# Reshaping a minibinder against the strands of Cas2

Our starting design was a 91-residue minibinder that sat with its strands against Cas2, a bacterial CRISPR-associated endoribonuclease.

The target: MYYVVTYDICTDTKPGQKRLRRIAQICVNHGQRVQKSVFECKLDDTQYIQLVAQLRDTIRPDEDSVRIYRVQDFSRKTLVSLGREVGIDFDAPWIV

The starting design: GSSKNLTINYAFYYLDDGDHLLSAEVYESKDNYKSYLITRKKDYLILFDKDEGKEYIVKNIKELRKYIPEDYYELIKKVAIEYNMDPGDNV

Here is the predicted structure of the unmutated complex.
């Protein structure tokens, strides 16, 4: 089954920055990053339950949001960047 | 000038129930961007502002401008029109 996972983690604090890194790693373990905070995950029922449990155990519901959408397909034809090219690499770590 | 060079990175999906989902990230720079989710329902759109954590129900693409800065809205509108995000086209 095809899922789109999107999140916004509050990083105003060091604990929030740690949650962001862990959420991103959980998502990388289950799928591919297509936007900074958006992952495409193809999961069976067991993997879906595991993903939800790991995300729930990590987020702070009063500060963070996570949404999971069940979609029909990950059509690559629908991923287009418009505007001037900014050269953003969603898979590479940003240098700090 | 106060003009900004904005870019949009987006992904479009058909939800399992046949609704449309548009995920948009609008960048002012590499580290400065805003994220929106727009879900087309039968008769309305749901706009989720990810950064605020708030949802808005609006009638159509035009009304998104109530909740999105004008420059960002113009980019999002172009994509939303291309992918038929306006509700009410049910002929």

All the structures and binding effects here came from computation, not measurement.

The binder's first strand ran along the target, with Y14 and the nearby loop residue D16 pairing backbone to backbone with target Q72 and R70. Binder Y13 lay against target V4, E40 and V71, while the second strand reached target Q35 and K36. Farther across the sheet, binder L21 and L37 met target Y69, and binder F48 and E55 met target R67.

Each step made three swaps in the working design, the best binder up to that point.

## The first strand and its surroundings

In the first step, L15Q, K30V and T39R were predicted to weaken binding severely. Binder L15 had rested on target Y69, which T39 only grazed, and K30 had made a backbone hydrogen bond to target K36. The variant could not be placed reliably, so we can only infer that polar and charged groups suited the Y69 ring poorly. The starting design stayed.

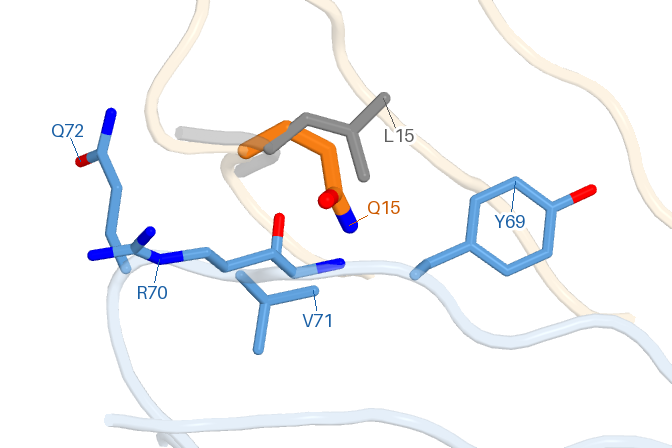
L15Q near target Y69 and Q72, laid onto the earlier pose, with the old side chain gray, the new one orange and target residues blue. Each close-up shows one of several predicted models, with close polar atoms joined by dashes; some don't hold up in repeat predictions, and the text doesn't count them.

Next came I8L, A11N and N84G: probably a better binder, by prediction. The binder's alanine had hardly reached target Q35, whereas N11, whose amide can both donate and accept hydrogen bonds, linked target Q35 and S75. Binder L8 paired with the backbone of target V80, F12 gained a backbone hydrogen bond to target S75, and G84 made no lasting contact. N11 was a plausible contributor, though not isolated. All three swaps entered the working design.

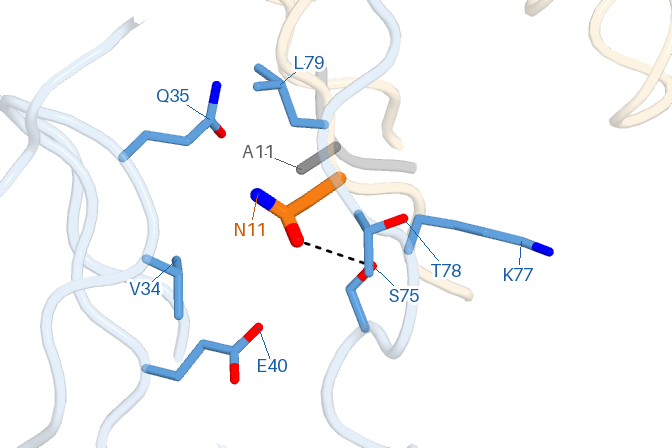
A11N among target V34, Q35, E40 and S75.

In the N5Y, K50A and Y83F variant, predicted recognition of the target was poorer. Binder position 5 traded a hydrogen bond to the backbone of target R84 for packing against G87. A50 lost the lysine's hydrogen bond to target T6, and F83 only brushed target K77. The new packing may not have repaid the lost polar contacts, and the variant was dropped.

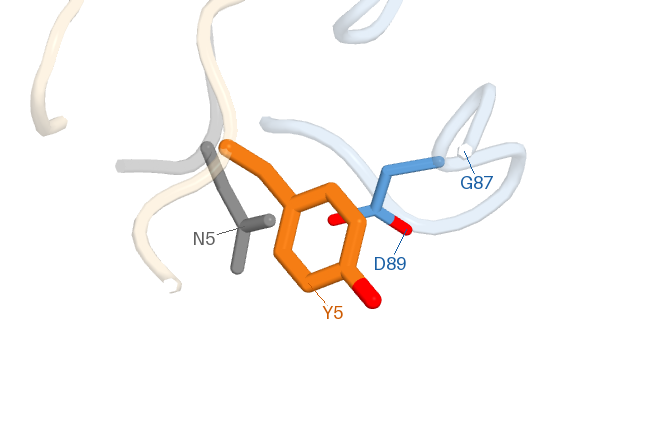
N5Y beside target G87 and D89, with the old binder laid onto the new pose.

## Around target Q35 and K36

S23A, A24V and K42E had essentially no effect on modelled binding. Without the serine hydroxyl, binder A23 still reached target Q35 through a backbone hydrogen bond, which may explain the tolerance. Binder position 24 stayed at the fringe of the interface and position 42 outside it. The working design did not change.

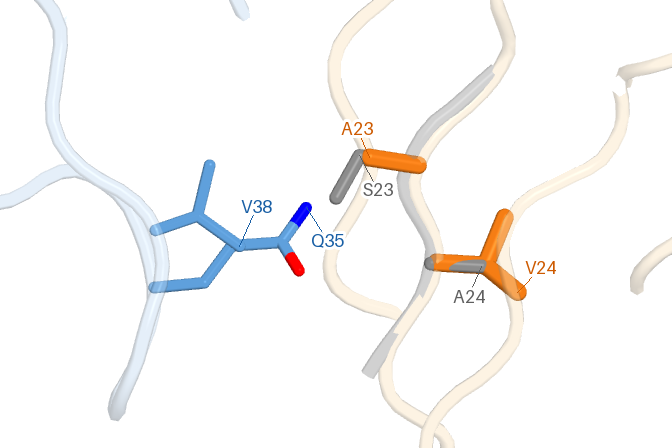
S23A and A24V near target Q35 and V38.

Then N11G, Y13N and Y27N: by prediction a far worse binder, with no dependable pose. Binder Y13 had nestled among target V4, V71, F74 and S75 while hydrogen-bonding to E40, and Y27 had covered target K36 and I88. Asparagine offers neither the reach nor the surface of those rings, and glycine removed the amide at binder position 11. Any of these losses could have mattered, and the swaps were discarded.

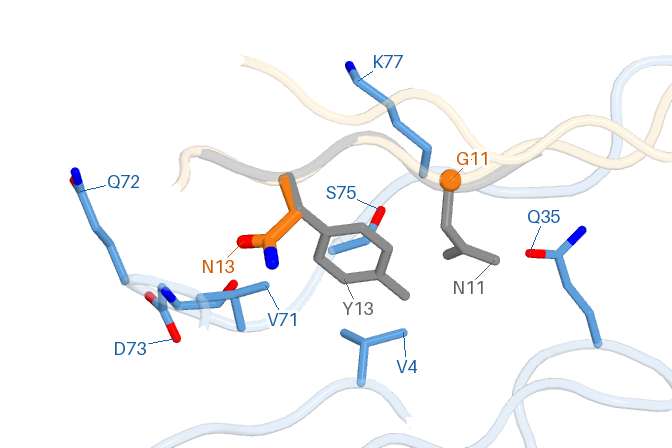
Y13N and N11G laid onto the earlier pose, near target V4, Q35, V71 and S75.

With E25R, K30R and E55V, computed recognition was much poorer, and again the pose was uncertain. Binder E25 had hydrogen-bonded to the backbone of target K36, and E55 had formed a salt bridge with target R67. Removing acids and adding positive charge beside these basic residues probably worked against the fit. Nothing was carried forward.

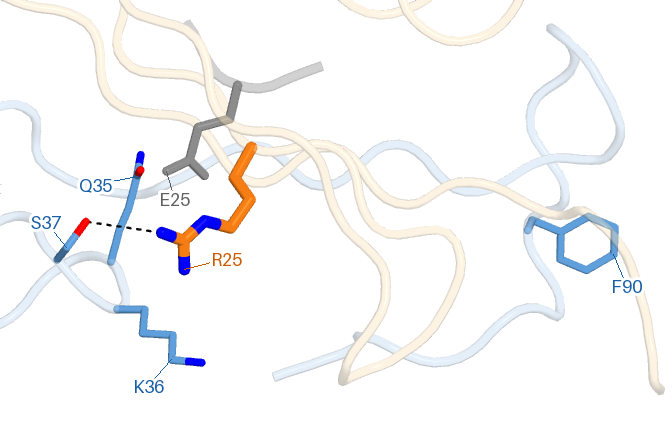
E25R beside target Q35, K36 and S37.

T7G, F12E and S23Q were also predicted to weaken binding sharply, and were left behind. Binder T7 had touched target L79 and I88 and hydrogen-bonded to S81, while F12 and S23 had bonded to target S75 and Q35. Glycine can loosen a strand and glutamine needs more room than serine, but without a trustworthy pose these remained guesses.

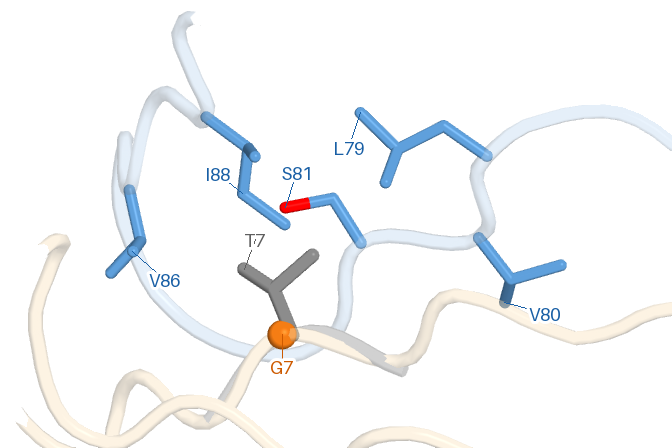
T7G laid onto the earlier pose, near target L79, S81 and I88.

The next step brought T7V, E25R and F48L: a much worse binder in the model. Binder V7 lost the hydrogen bond to target S81. R25 lay against target Q35 and K36 but no longer bonded to the K36 backbone, while L48 still met target R67. This second setback involving E25R suggested that a positive charge fitted poorly there, although other swaps accompanied it both times. The working design stood.

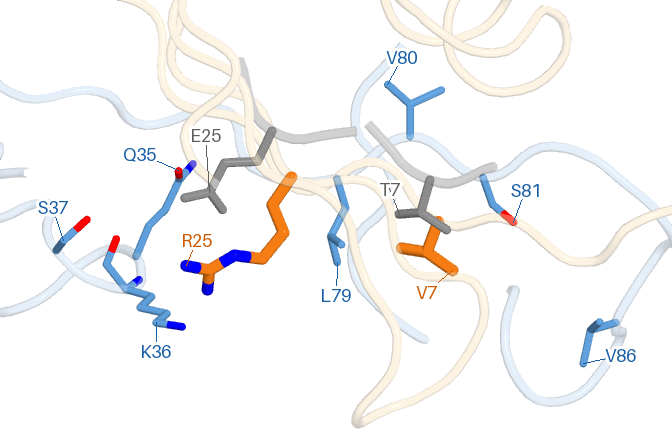
T7V and E25R with target Q35, K36, L79 and S81.

In the N9R, K50A and V58A variant, predicted recognition was poorer. Binder R9 found the backbone of target V34 and leaned on Q35 and L79, while position 58 remained off the interface. A50 once more gave up the hydrogen bond to target T6, a possible shared cause of the two K50A results. These swaps were not kept.

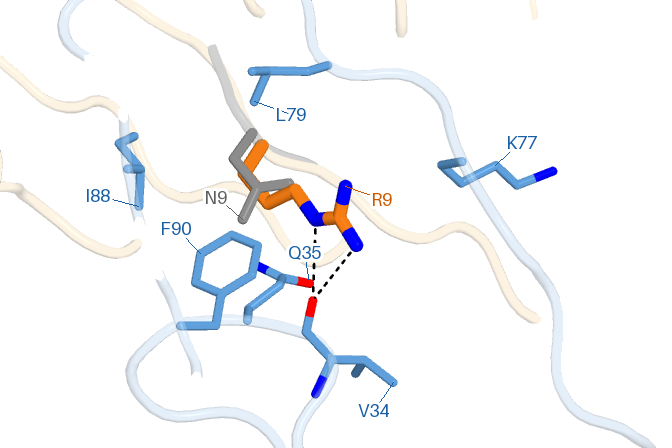
N9R among target V34, Q35 and L79.

## The strand pairing along target R70 to V80

D16E, E25L and Y33R weakened computed binding and were set aside. Binder E16 kept its backbone pairing with target R70 but lost the salt bridge, so the same charge on a longer side chain did not do the same job. L25 could not replace glutamate's hydrogen bond to the backbone of target K36, and R33 put a positive charge beside that lysine, where a ring had rested. Each could have contributed.

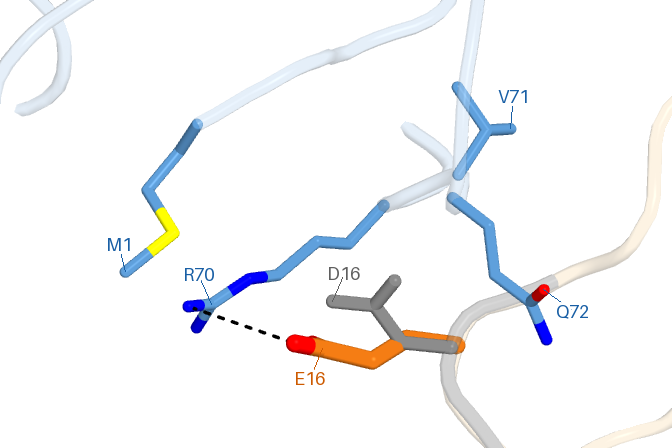
D16E beside target R70, V71 and Q72.

Now L8V, F12L and K30E: probably a worse binder, the prediction said. All three positions kept their backbone hydrogen bonds, to target V80, S75 and K36 respectively, so their own contacts did not explain it. Elsewhere, binder N11 lost its bond to target Q35, and D16 its bond to the backbone of target Q72, hinting at an indirect effect. The working design remained.

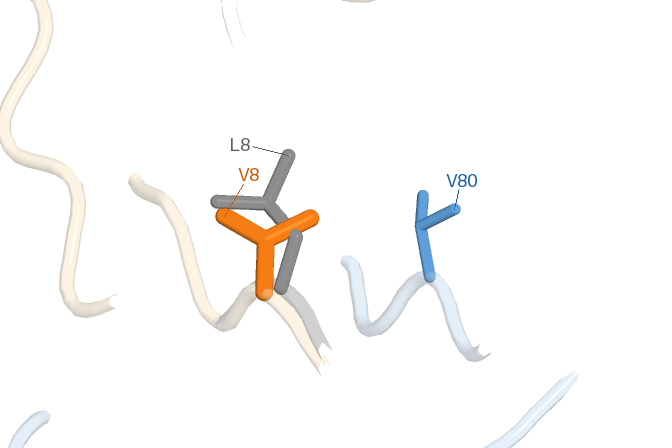
L8V next to target V80.

In the Y10E, F12L and L37T variant, modelled recognition was far poorer. Binder L37 had packed against target T6 and Y69, whereas the smaller, polar threonine only hydrogen-bonded to Y69. Binder position 10 was marginal before and after, and L12 kept its backbone bond. The pose shifted, perhaps because nonpolar support within or beneath the sheet was lost, and the variant went no further.

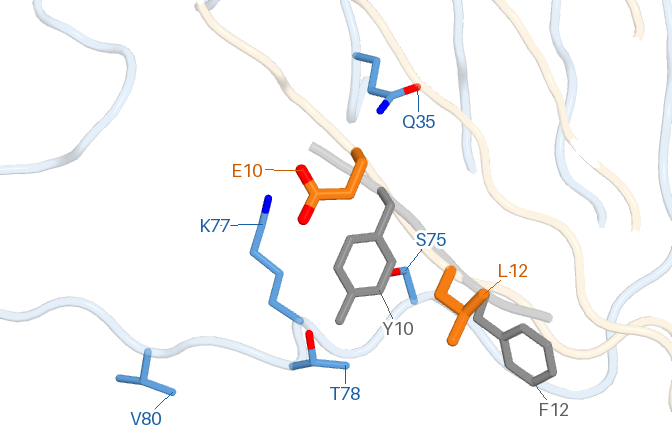
Y10E and F12L near target Q35, S75, K77 and V80.

L8T, Y14F and E55Q were predicted to weaken binding. Binder F14 preserved the tyrosine's contacts with target Q72, but T8 let go of target V80. Q55 replaced the salt bridge and packing at target R67 with a neutral hydrogen bond. That lost charge pairing was one reasonable explanation, and none of the swaps was retained.

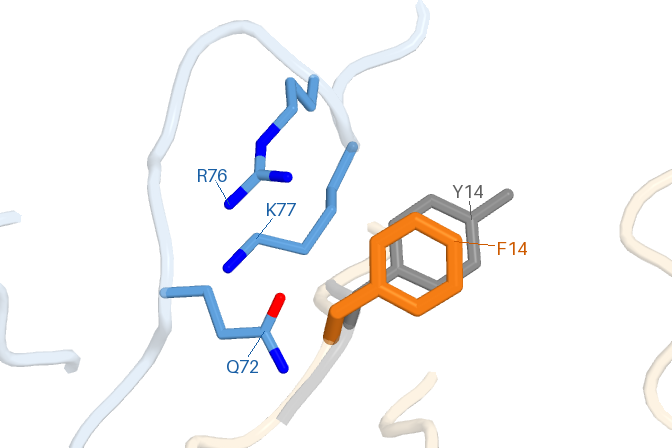
Y14F near target Q72, R76 and K77, with the old binder laid onto the new pose.

Then Y13M, L15E and K50N: expected to be a far worse binder, and not adopted. No reliable pose emerged. Methionine lacks the ring and hydroxyl that binder Y13 had presented to target V71 and E40, glutamate brought charge where L15 had covered target Y69, and asparagine may have been too short to reach target T6. Both polar replacements for L15 had now appeared in large predicted losses.

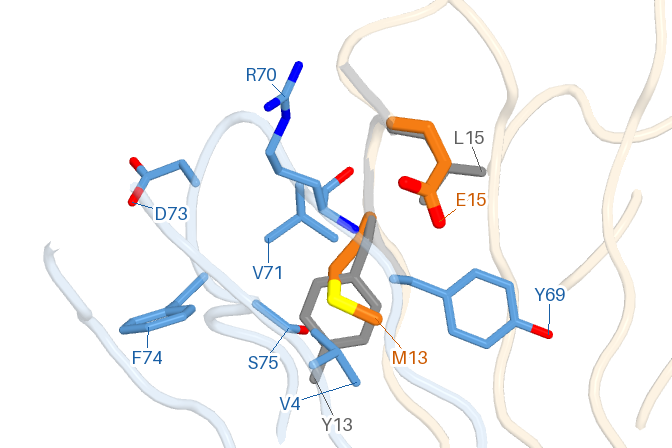
Y13M and L15E laid onto the earlier pose, near target V4, Y69, V71 and F74.

## The sheet facing target V34, Q35 and Y69

In the N9Q, E25S and Y27F variant, predicted recognition was intact. Binder Q9 bonded to the backbone of target V34, S25 bonded to target Q35, and F27 settled against target W94. Position 25 therefore did not strictly need an acid, and a small hydrogen-bonding group seemed sufficient in this company. With no clear gain, the working design stayed.

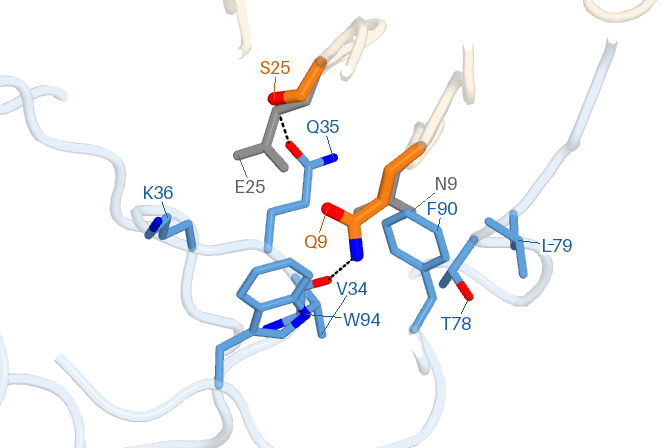
N9Q and E25S among target V34, Q35, K36 and W94.

L8I, S23A and A24V improved predicted binding and gave us a new working design. The restored binder I8 had no persistent target contact, A23 held target Q35 through a backbone hydrogen bond, and V24 only skimmed it. Binder N9 switched its hydrogen bond from target Q35 to the backbone of V34. Since S23A and A24V had been neutral alongside K42E, isoleucine may have helped through its preference for strands, though the contacts offered no clear reason. Pairing with target V80 was evidently dispensable.

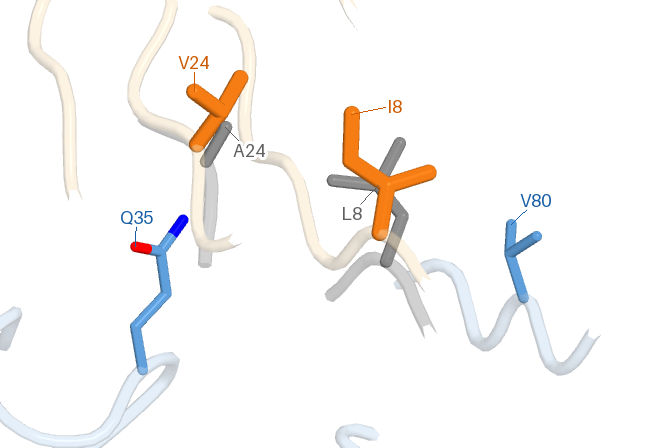
L8I and A24V with target V80 and Q35.

From there, F12L, L37F and D43G: probably a worse binder, as computed. Binder F37 added target V38 to its packing against T6 and Y69, L12 kept its bond to target S75, and G43 stayed clear of the target. The contacts did not readily explain the decline, although binder D16 lost a bond to the backbone of target Q72. Every variant containing F12L had fared worse, so that ring may have supported the binder's own fold. The swaps were dropped.

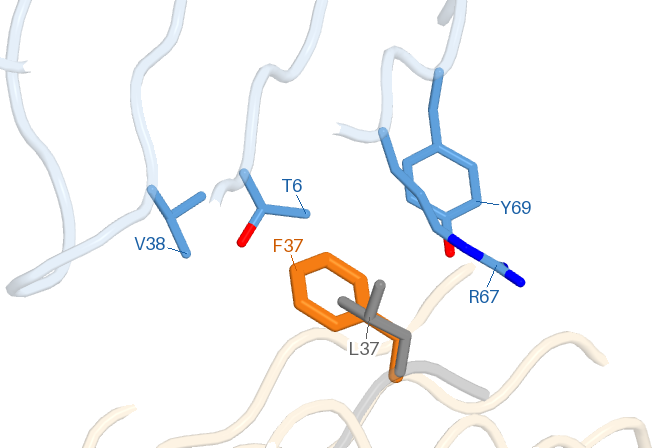
L37F among target T6, V38, R67 and Y69.

In the N11A, K42E and G84N variant, predicted recognition was much poorer. Binder N11 had lain against target V34 and S75 and hydrogen-bonded to Q35. Alanine scarcely reached the target, and the pose moved. Binder positions 42 and 84 had no stable target contact either way, which made N11 the likeliest explanation, although an effect of G84 on its loop could not be excluded. The working design was kept.

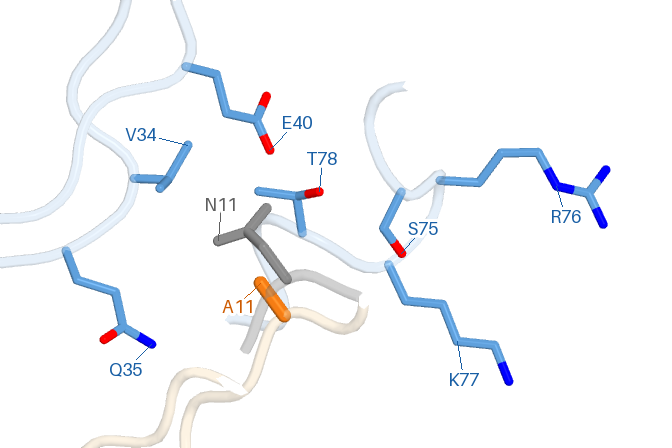
N11A near target V34, Q35, S75 and K77.

## The whole interface

The best design overall came from the L8I, S23A and A24V step. It differed from the start by A11N, S23A, A24V and N84G, and it was predicted to bind better, with a confidently modelled interface.

The final design: GSSKNLTINYNFYYLDDGDHLLAVEVYESKDNYKSYLITRKKDYLILFDKDEGKEYIVKNIKELRKYIPEDYYELIKKVAIEYGMDPGDNV

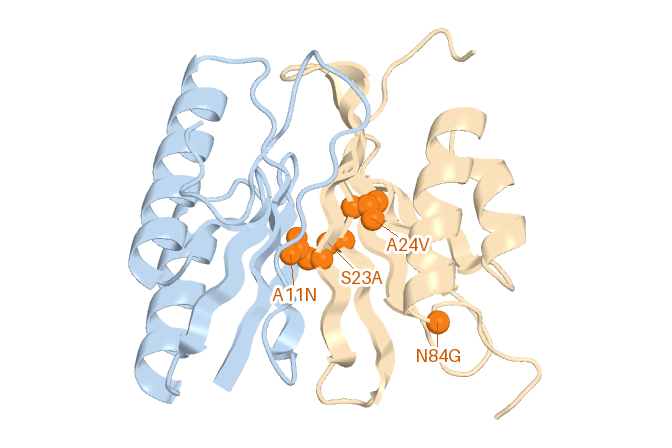
The final complex, with the target pale blue, the binder pale orange and the side chains that differ from the start as orange spheres.

So what did this target want? Because the swaps came in groups, the preferences at single positions were inferences. The predictions favored a first strand and adjoining loop held by backbone hydrogen bonds to target R70, Q72 and S75. Along that stretch, they favored an amide at binder position 11 for target Q35, tyrosine at 13 for the patch around target V4, E40 and V71, and a short acid at 16 for target R70.

Across the sheet, the favored design kept leucines at binder positions 15, 21 and 37 around target Y69, lysine at 50 for target T6, and an acid at 55, with F48, for target R67. Near target Q35 and K36, the predictions favored glutamate or serine at binder position 25 and aromatic rings at 27 and 33, with a small residue at 23.

They went against variants that put arginine at binder position 25 or 33 beside target K36, made position 15 or 37 polar, removed the charge at 55, or gave up the side chains of N11, F12 or Y13.